Researcher: The target is a Streptomyces protein containing a bacterial transcriptional activator domain: MATEAMQVDVHTFTETALGVVQGYGSPLPAHLPLGLLGGEDLLPGWDEDWVLLERERLRQLRLHALDALAETLVRQGKPALALEAAWASVRTEPLRESGHRVVVSVHLAEGNLSEAVHHYQAFRRLLNEELGVEPSPQFTRMLPVHRPGRALRDRP

The starting binder is an antibody Fv, numbered sequentially along each chain: VH: QVQLVQSGAEVKKPGASVKVSCKASGYILEMYAISWVRQAPGQGIEWMGWITLQSGDANYAQKVQGRVTMTTDRSTSTAYMDLRSLRSDDTAVYYCARQYPLSPSRKHRLGSIDVWGQGTTVTVSS VL: DVVMTQSPLSLPVTLGQPASISCRSSQSLLNSRGFNDLNWFQQRPGQSPRRLIYKASRRASGVPDRFSGSGSGTDFTLKISRVEAEDVGFYYCMQNGHLPLTFGGGTKVEIK

Predicted starting complex, target first:
Amino acid sequence: MATEAMQVDVHTFTETALGVVQGYGSPLPAHLPLGLLGGEDLLPGWDEDWVLLERERLRQLRLHALDALAETLVRQGKPALALEAAWASVRTEPLRESGHRVVVSVHLAEGNLSEAVHHYQAFRRLLNEELGVEPSPQFTRMLPVHRPGRALRDRP
Amino acid sequence: QVQLVQSGAEVKKPGASVKVSCKASGYILEMYAISWVRQAPGQGIEWMGWITLQSGDANYAQKVQGRVTMTTDRSTSTAYMDLRSLRSDDTAVYYCARQYPLSPSRKHRLGSIDVWGQGTTVTVSS
Amino acid sequence: DVVMTQSPLSLPVTLGQPASISCRSSQSLLNSRGFNDLNWFQQRPGQSPRRLIYKASRRASGVPDRFSGSGSGTDFTLKISRVEAEDVGFYYCMQNGHLPLTFGGGTKVEIK
């Protein structure tokens, strides 16, 4: 039955995502898990409350798994794969800071300081325009070249 | 600098199709989408939908659903809008524009649009 | 669909004088964070639109400070404190608080 097949798919996705979040992936995966990089929403076209809540739970789990996967891949010296996971996180939720911190951390790990700063500034602009807030101090502290006070905003 | 560069003007007969390209540069493409809008002579501006350059996920305004296909080529940072079964009332200037992503609310909203392409005039005449 | 109504449709102005354009939405544009999802665009003759104002009152980068936006909820105003010759063209409001995105019918600004 379609419901049983969907239960198996959700179960497999959940096991993969939890394994990544919990750090079971000490050995580097030979490839990125396809279920984490994309896929359709649970029960497309349904709008019942329980479906909407389950979609949100799975989406949040995917986001946390992608961030954890990217961080693990950076530590294992696999920055190209780390960027793929980080970009999947950013594309899913462009206003969520943690995906962007992972992108910046990959650039910093490769010594690409100008790309790291450029990405941070692009995220800061997006966040300010959409939500009127600044990135966290945690994100700002990742960048050693932050220079206060010389932008046009310092003028009365 | 942020640029959206569109393909040149097109003259088509009714029943034909047209494909307009929009090449994006000067910003981090993963953080934004592309909206398509059109402006007919002496008419207002009509929003047609949006697409993400990196994933190719497209969302169409109901008014044009079924006749329009939006696609991307990630390797060239180019979005495409393909309009089929052209009618004379499809004569317009077609614009792509940089679309800010959804607000934290997931329902029924998009962000602003800020940078527009130069426009592509599509003329549909017998 | 949210209907956006602009007035006036045509606005003859005198150089150096103020100008004002009104935009009314059929639904509130005030979002849950207290921002109004209302934008103003300028389209000079022969050019594509340029964003002037977003979130009702925030000036886009590079836009002269003679342009200002105000209003909340359903009623919004674009003001030009001192009109210059380069300000000739069409002005459109656009809402992004609801799908689909919808535009006002435009206001043609001309020099008397």

Where do they meet?

Modeller: On a mostly helical surface. Heavy-chain Ile28 and Met31 cover a patch including target Trp87, His119, Ala122 and Leu126, while the light chain meets target Glu129, Glu130 and Leu131. All structures and outcomes here are computed, not measured.

Researcher: Can heavy-chain p.Leu102Tyr be regarded as beneficial?

Modeller: No, it is predicted to be inconsequential. Leucine only grazes target Leu95, and the larger tyrosine finds no lasting partner. Leucine stays.

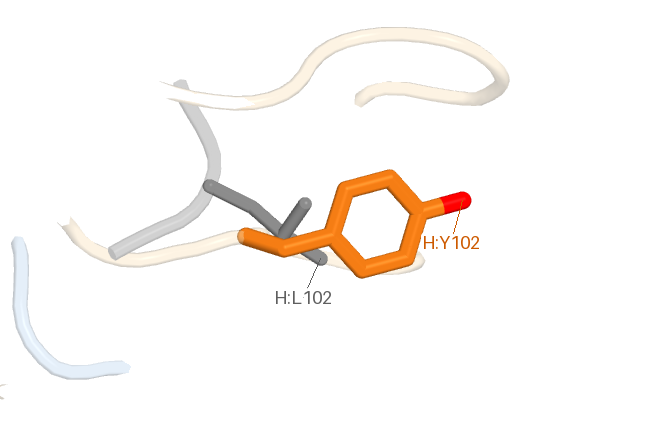
Heavy-chain p.Leu102Tyr, with the old side chain gray and the new orange; target residues, blue in close-ups, are too distant to appear. Throughout, dashed lines are the polar contacts of just the one model drawn; the text follows the consensus of the predictions, so the two can differ.

Researcher: Would you expect heavy-chain p.Ile28Tyr, p.Gly111Tyr and p.Ser112Thr together to destabilise the complex?

Modeller: Yes, it is likely destabilised severely, so they are dropped. Ile28 originally rests against target Trp87, His118, His119 and Ala122, while the other two skim target Glu130. The variant cannot be placed reliably. Crowding is plausible, but no single substitution can be blamed.

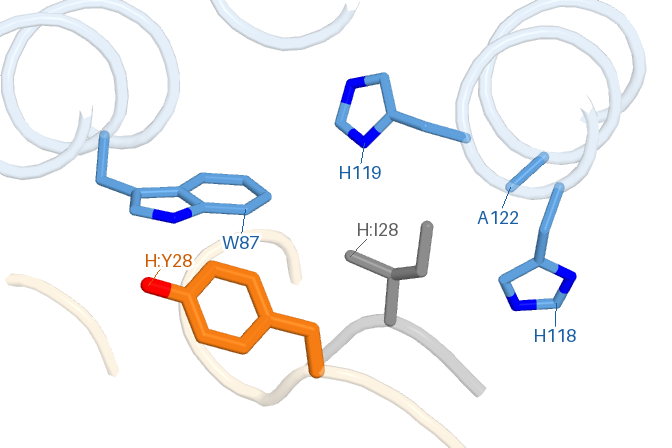
Heavy-chain p.Ile28Tyr, overlaid on the earlier pose, with target Trp87, His118, His119 and Ala122.

Researcher: What happens to binding with light-chain p.Arg33Lys?

Modeller: Predicted binding decreases, so arginine stays. It lies against target Leu131, whereas lysine leaves the binder's placement uncertain. Keeping the positive charge is apparently not enough.

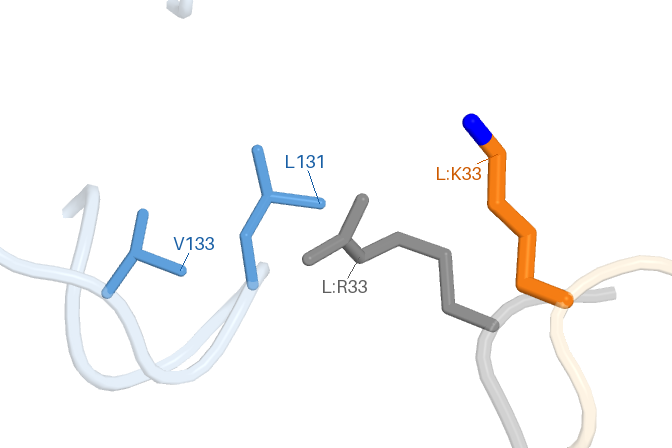
Light-chain p.Arg33Lys, with target Leu131 and Val133.

Researcher: So if I introduce heavy-chain p.Tyr100Phe, does binding go down?

Modeller: No, it is predicted to go up, making this the best design so far. Both rings contact target Leu126, Glu129 and Glu130, but removing the hydroxyl costs a hydrogen bond to Glu129. Elsewhere, heavy-chain Arg106 no longer sits near the similarly charged target Arg59. These changes do not clearly explain the gain.

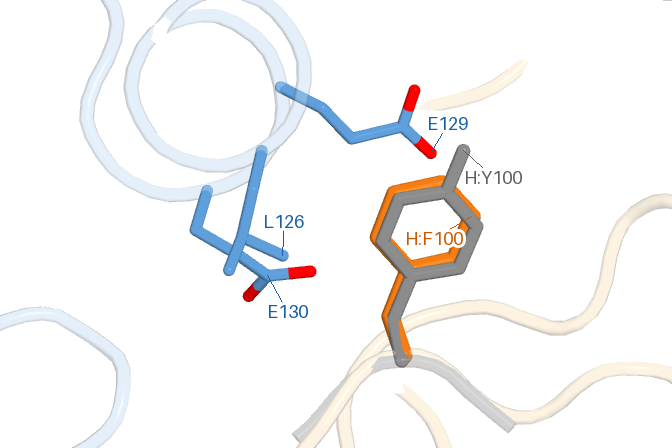
Heavy-chain p.Tyr100Phe, with target Leu126, Glu129 and Glu130.

Researcher: Is light-chain p.Arg58Val expected to enhance or reduce affinity?

Modeller: It is expected to reduce it, and is discarded. Arginine just reaches target Asn128 and Gly132; the shorter valine holds no contact. Reach may matter here, and a new hydrogen bond from light-chain Lys55 to the backbone of target Glu129 does not appear to compensate.

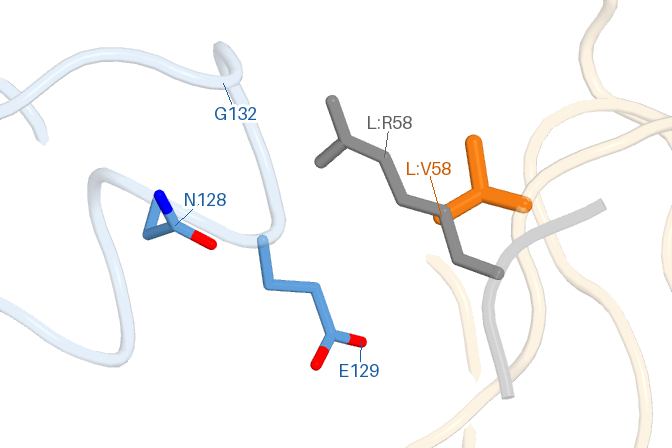
Light-chain p.Arg58Val, with target Asn128, Glu129 and Gly132.

Researcher: Does heavy-chain p.Pro104Tyr benefit engagement of the target?

Modeller: Yes, it is predicted to be beneficial, and is carried forward. Proline sits against target Thr92, whereas tyrosine brushes target Leu95 and Glu130, and the binder shifts. Heavy-chain Met31 trades target Phe123 for Trp87, and heavy-chain Tyr32 gains a hydrogen bond to target Arg125. Some packing on target Ala122 and Glu129 is lost, and heavy-chain Arg98 approaches target Arg125. The benefit may come from this repositioning more than from the ring's own contacts.

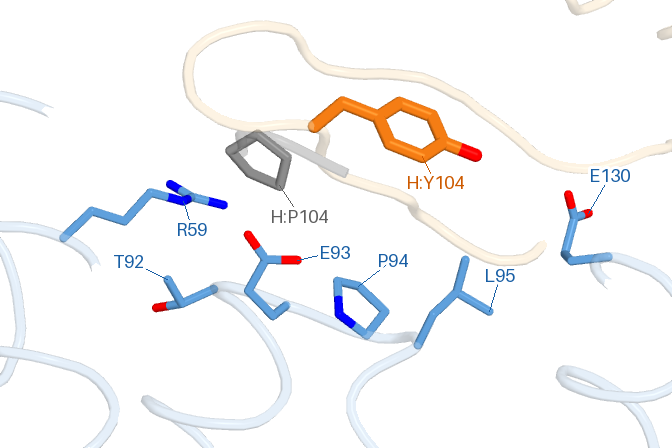
Heavy-chain p.Pro104Tyr, with target residues including Thr92, Leu95 and Glu130.

Researcher: Would heavy-chain p.Phe100Leu, p.Ser103Asp and p.Gly111Asp together destabilise the complex?

Modeller: Yes, the predicted loss is large, and none is kept. Beforehand, phenylalanine lies on target Arg125 and Leu126, serine skims target Arg91 through Pro94, and glycine grazes target Glu130. Afterwards, no dependable arrangement emerges. The aspartates might repel target Glu93 and Glu130, or the ring might be missed; the effects cannot be separated.

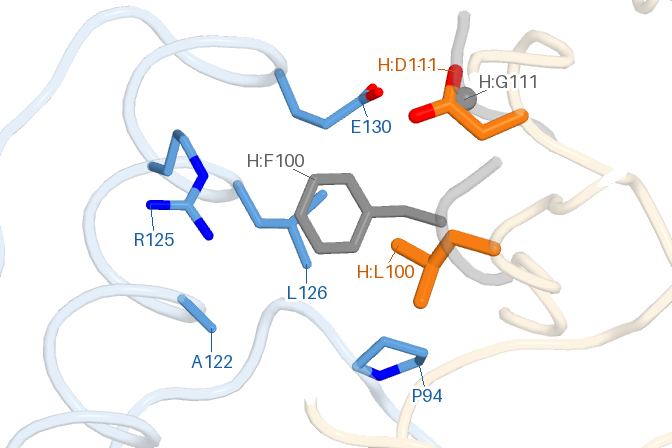
Heavy-chain p.Phe100Leu and p.Gly111Asp, with target Pro94, Ala122, Arg125, Leu126 and Glu130.

Researcher: Suppose I combine heavy-chain p.Ser55Thr and p.Pro101Leu with light-chain p.Arg33Tyr. What happens?

Modeller: Modelled binding increases, and all three join the best design so far. Threonine meets target Arg91, where serine has no regular contact. Leucine, like proline, only brushes target Pro94. Tyrosine keeps arginine's contact with target Leu131 and adds Leu95, a nonpolar pair suited to a ring. Heavy-chain Met31 also exchanges target His100 and His119 for Leu126. The credit belongs to the set.

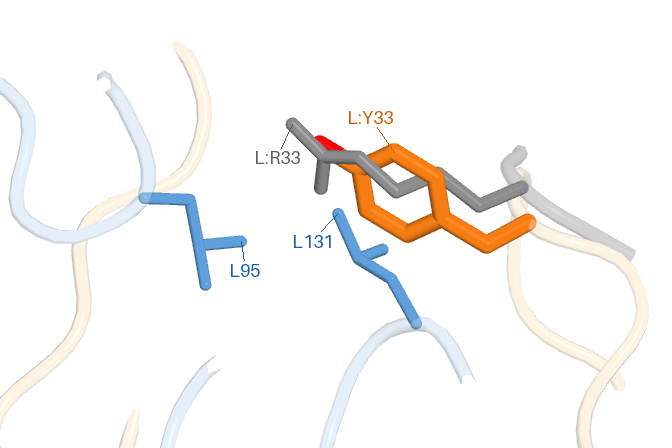
Light-chain p.Arg33Tyr, with target Leu95 and Leu131.

Researcher: Should heavy-chain p.Arg98Tyr be affinity-enhancing or affinity-reducing?

Modeller: It is expected to be reducing, so arginine remains. The substitution removes a positive charge near target Arg125, but tyrosine finds no stable contact. Heavy-chain Thr55 loses target Arg91, although heavy-chain Tyr27 and Met31 gain target His118 and His100, respectively. Arginine may support the loop's shape despite the apparent repulsion.

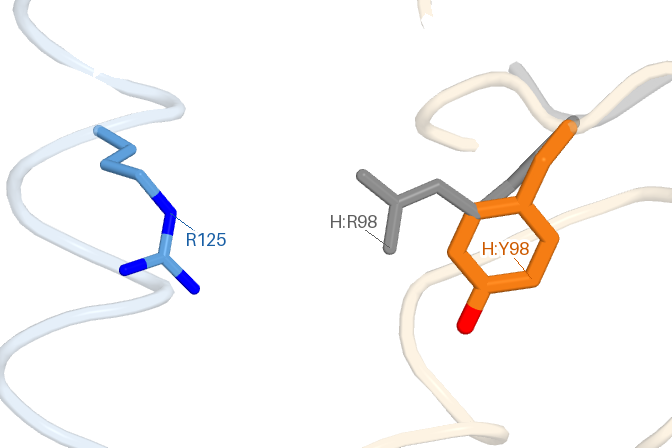
Heavy-chain p.Arg98Tyr, with target Arg125.

Researcher: Can heavy-chain p.Ile28Arg, p.Leu102Arg and p.Gly111Arg together be considered beneficial?

Modeller: No, they are predicted to be strongly detrimental, and are rejected. Isoleucine covers target Trp87, His118 and His119, while leucine contacts target Glu130 and glycine grazes it. With the arginines, the binder has no convincing position. Added bulk and charge may outweigh any attraction to that glutamate, though the individual effects are unknown.

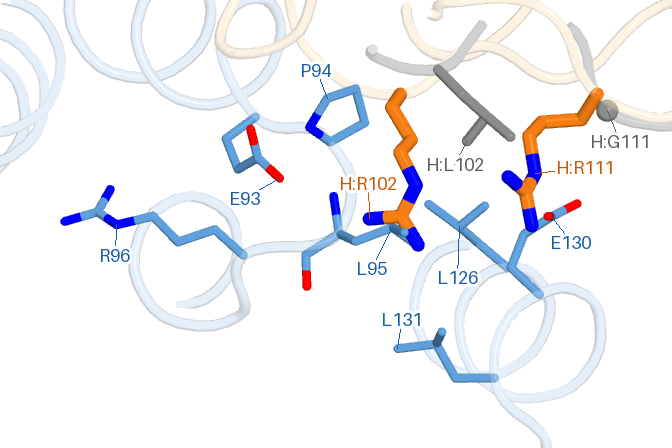
Heavy-chain p.Leu102Arg and p.Gly111Arg, overlaid on the earlier pose, with target residues including Glu93, Leu95 and Glu130.

Researcher: Would you expect heavy-chain p.Gln54Met to destabilise the complex?

Modeller: No, stability likely stays about the same, and glutamine is retained. Methionine gives up glutamine's contact with target Arg91, while light-chain Arg58 gains a hydrogen bond to target Asn128, possibly offsetting the loss.

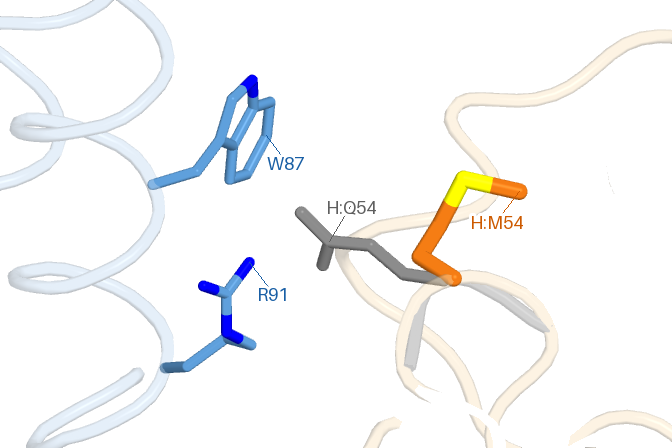
Heavy-chain p.Gln54Met, with target Trp87 and Arg91.

Researcher: What does heavy-chain p.Ser103Thr do to binding?

Modeller: Predicted binding stays put, so serine remains. It hydrogen-bonds to the backbone of target Thr92 and rests on Pro94. The branched threonine only skims them, and heavy-chain Gln54 loses target Arg91, suggesting these contacts are dispensable.

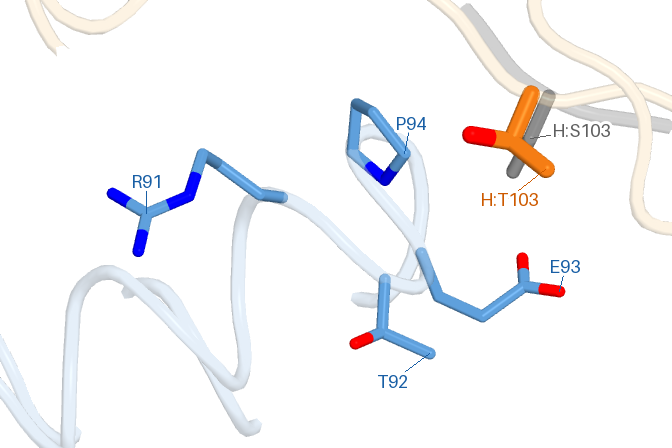
Heavy-chain p.Ser103Thr, with target Arg91, Thr92, Glu93 and Pro94.

Researcher: If I introduce the reversion heavy-chain p.Phe100Tyr, does binding drop?

Modeller: No, it is predicted to hold steady, and phenylalanine stays. The ring keeps target Leu126 but swaps Arg125 for Glu129. Target Arg125 loses its hydrogen bond with heavy-chain Tyr32 and salt bridge with heavy-chain Asp114, but also escapes heavy-chain Arg98's like charge. Phenylalanine's earlier advantage thus seems to depend on its surroundings.

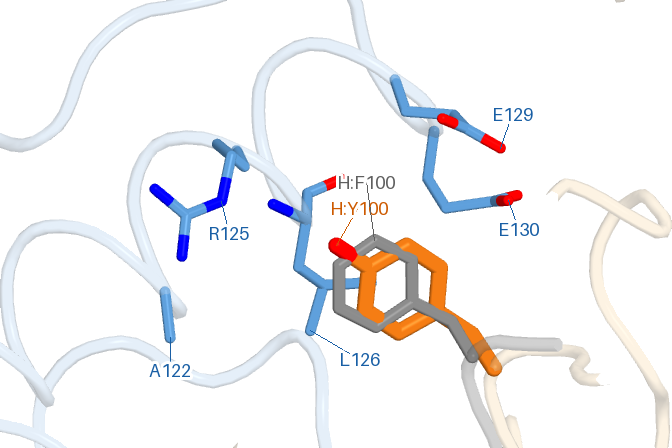
Heavy-chain p.Phe100Tyr, with target Ala122, Arg125, Leu126, Glu129 and Glu130.

Researcher: Is light-chain p.Tyr33Asn expected to enhance or reduce affinity?

Modeller: It is expected to do neither, so tyrosine is kept. Asparagine loses target Leu95 but still meets Leu131, suggesting the ring's extra contact is not essential.

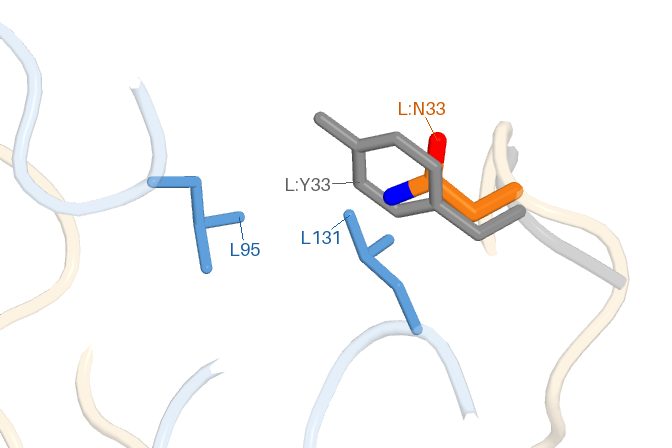
Light-chain p.Tyr33Asn, with target Leu95 and Leu131.

Researcher: Which design is best overall?

Modeller: The one carrying heavy-chain p.Ser55Thr, p.Tyr100Phe, p.Pro101Leu and p.Pro104Tyr with light-chain p.Arg33Tyr. It is predicted to bind far better than the start, with a confidently modelled interface.

Its sequence is: VH: QVQLVQSGAEVKKPGASVKVSCKASGYILEMYAISWVRQAPGQGIEWMGWITLQTGDANYAQKVQGRVTMTTDRSTSTAYMDLRSLRSDDTAVYYCARQFLLSYSRKHRLGSIDVWGQGTTVTVSS VL: DVVMTQSPLSLPVTLGQPASISCRSSQSLLNSYGFNDLNWFQQRPGQSPRRLIYKASRRASGVPDRFSGSGSGTDFTLKISRVEAEDVGFYYCMQNGHLPLTFGGGTKVEIK

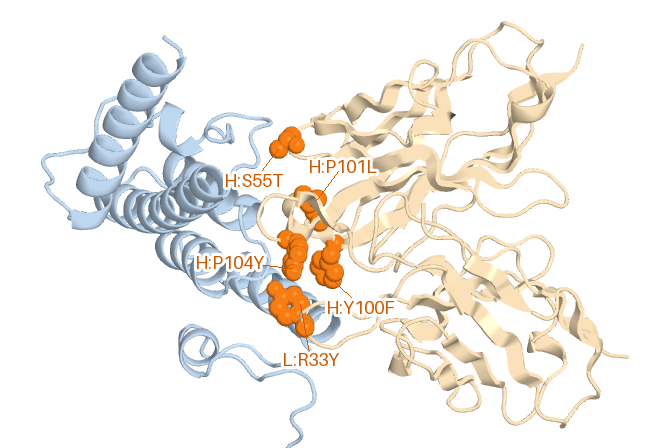
The final complex, with the target pale blue, the binder pale orange and the substituted side chains as orange spheres.

Researcher: What does this target want from a binder?

Modeller: The predictions favor hydrophobic heavy-chain residues 28 and 31 around target Trp87, an aromatic ring at heavy-chain 100 against target Leu126, and tyrosine over proline at heavy-chain 104. Target Leu131 is covered by light-chain Phe35 and residue 33, where tyrosine or asparagine serves.

Polar partners complete the modelled interface: heavy-chain Tyr32 and Asp114 for target Arg125, and light-chain Arg51 and Lys55 for target Glu129 and Glu130, respectively.

The predictions also favor keeping heavy-chain Arg98 and light-chain Arg58, and avoiding lysine at light-chain 33. Bulk or charge at heavy-chain Gly111 looks risky: every large predicted loss replaces that glycine, though always alongside other substitutions.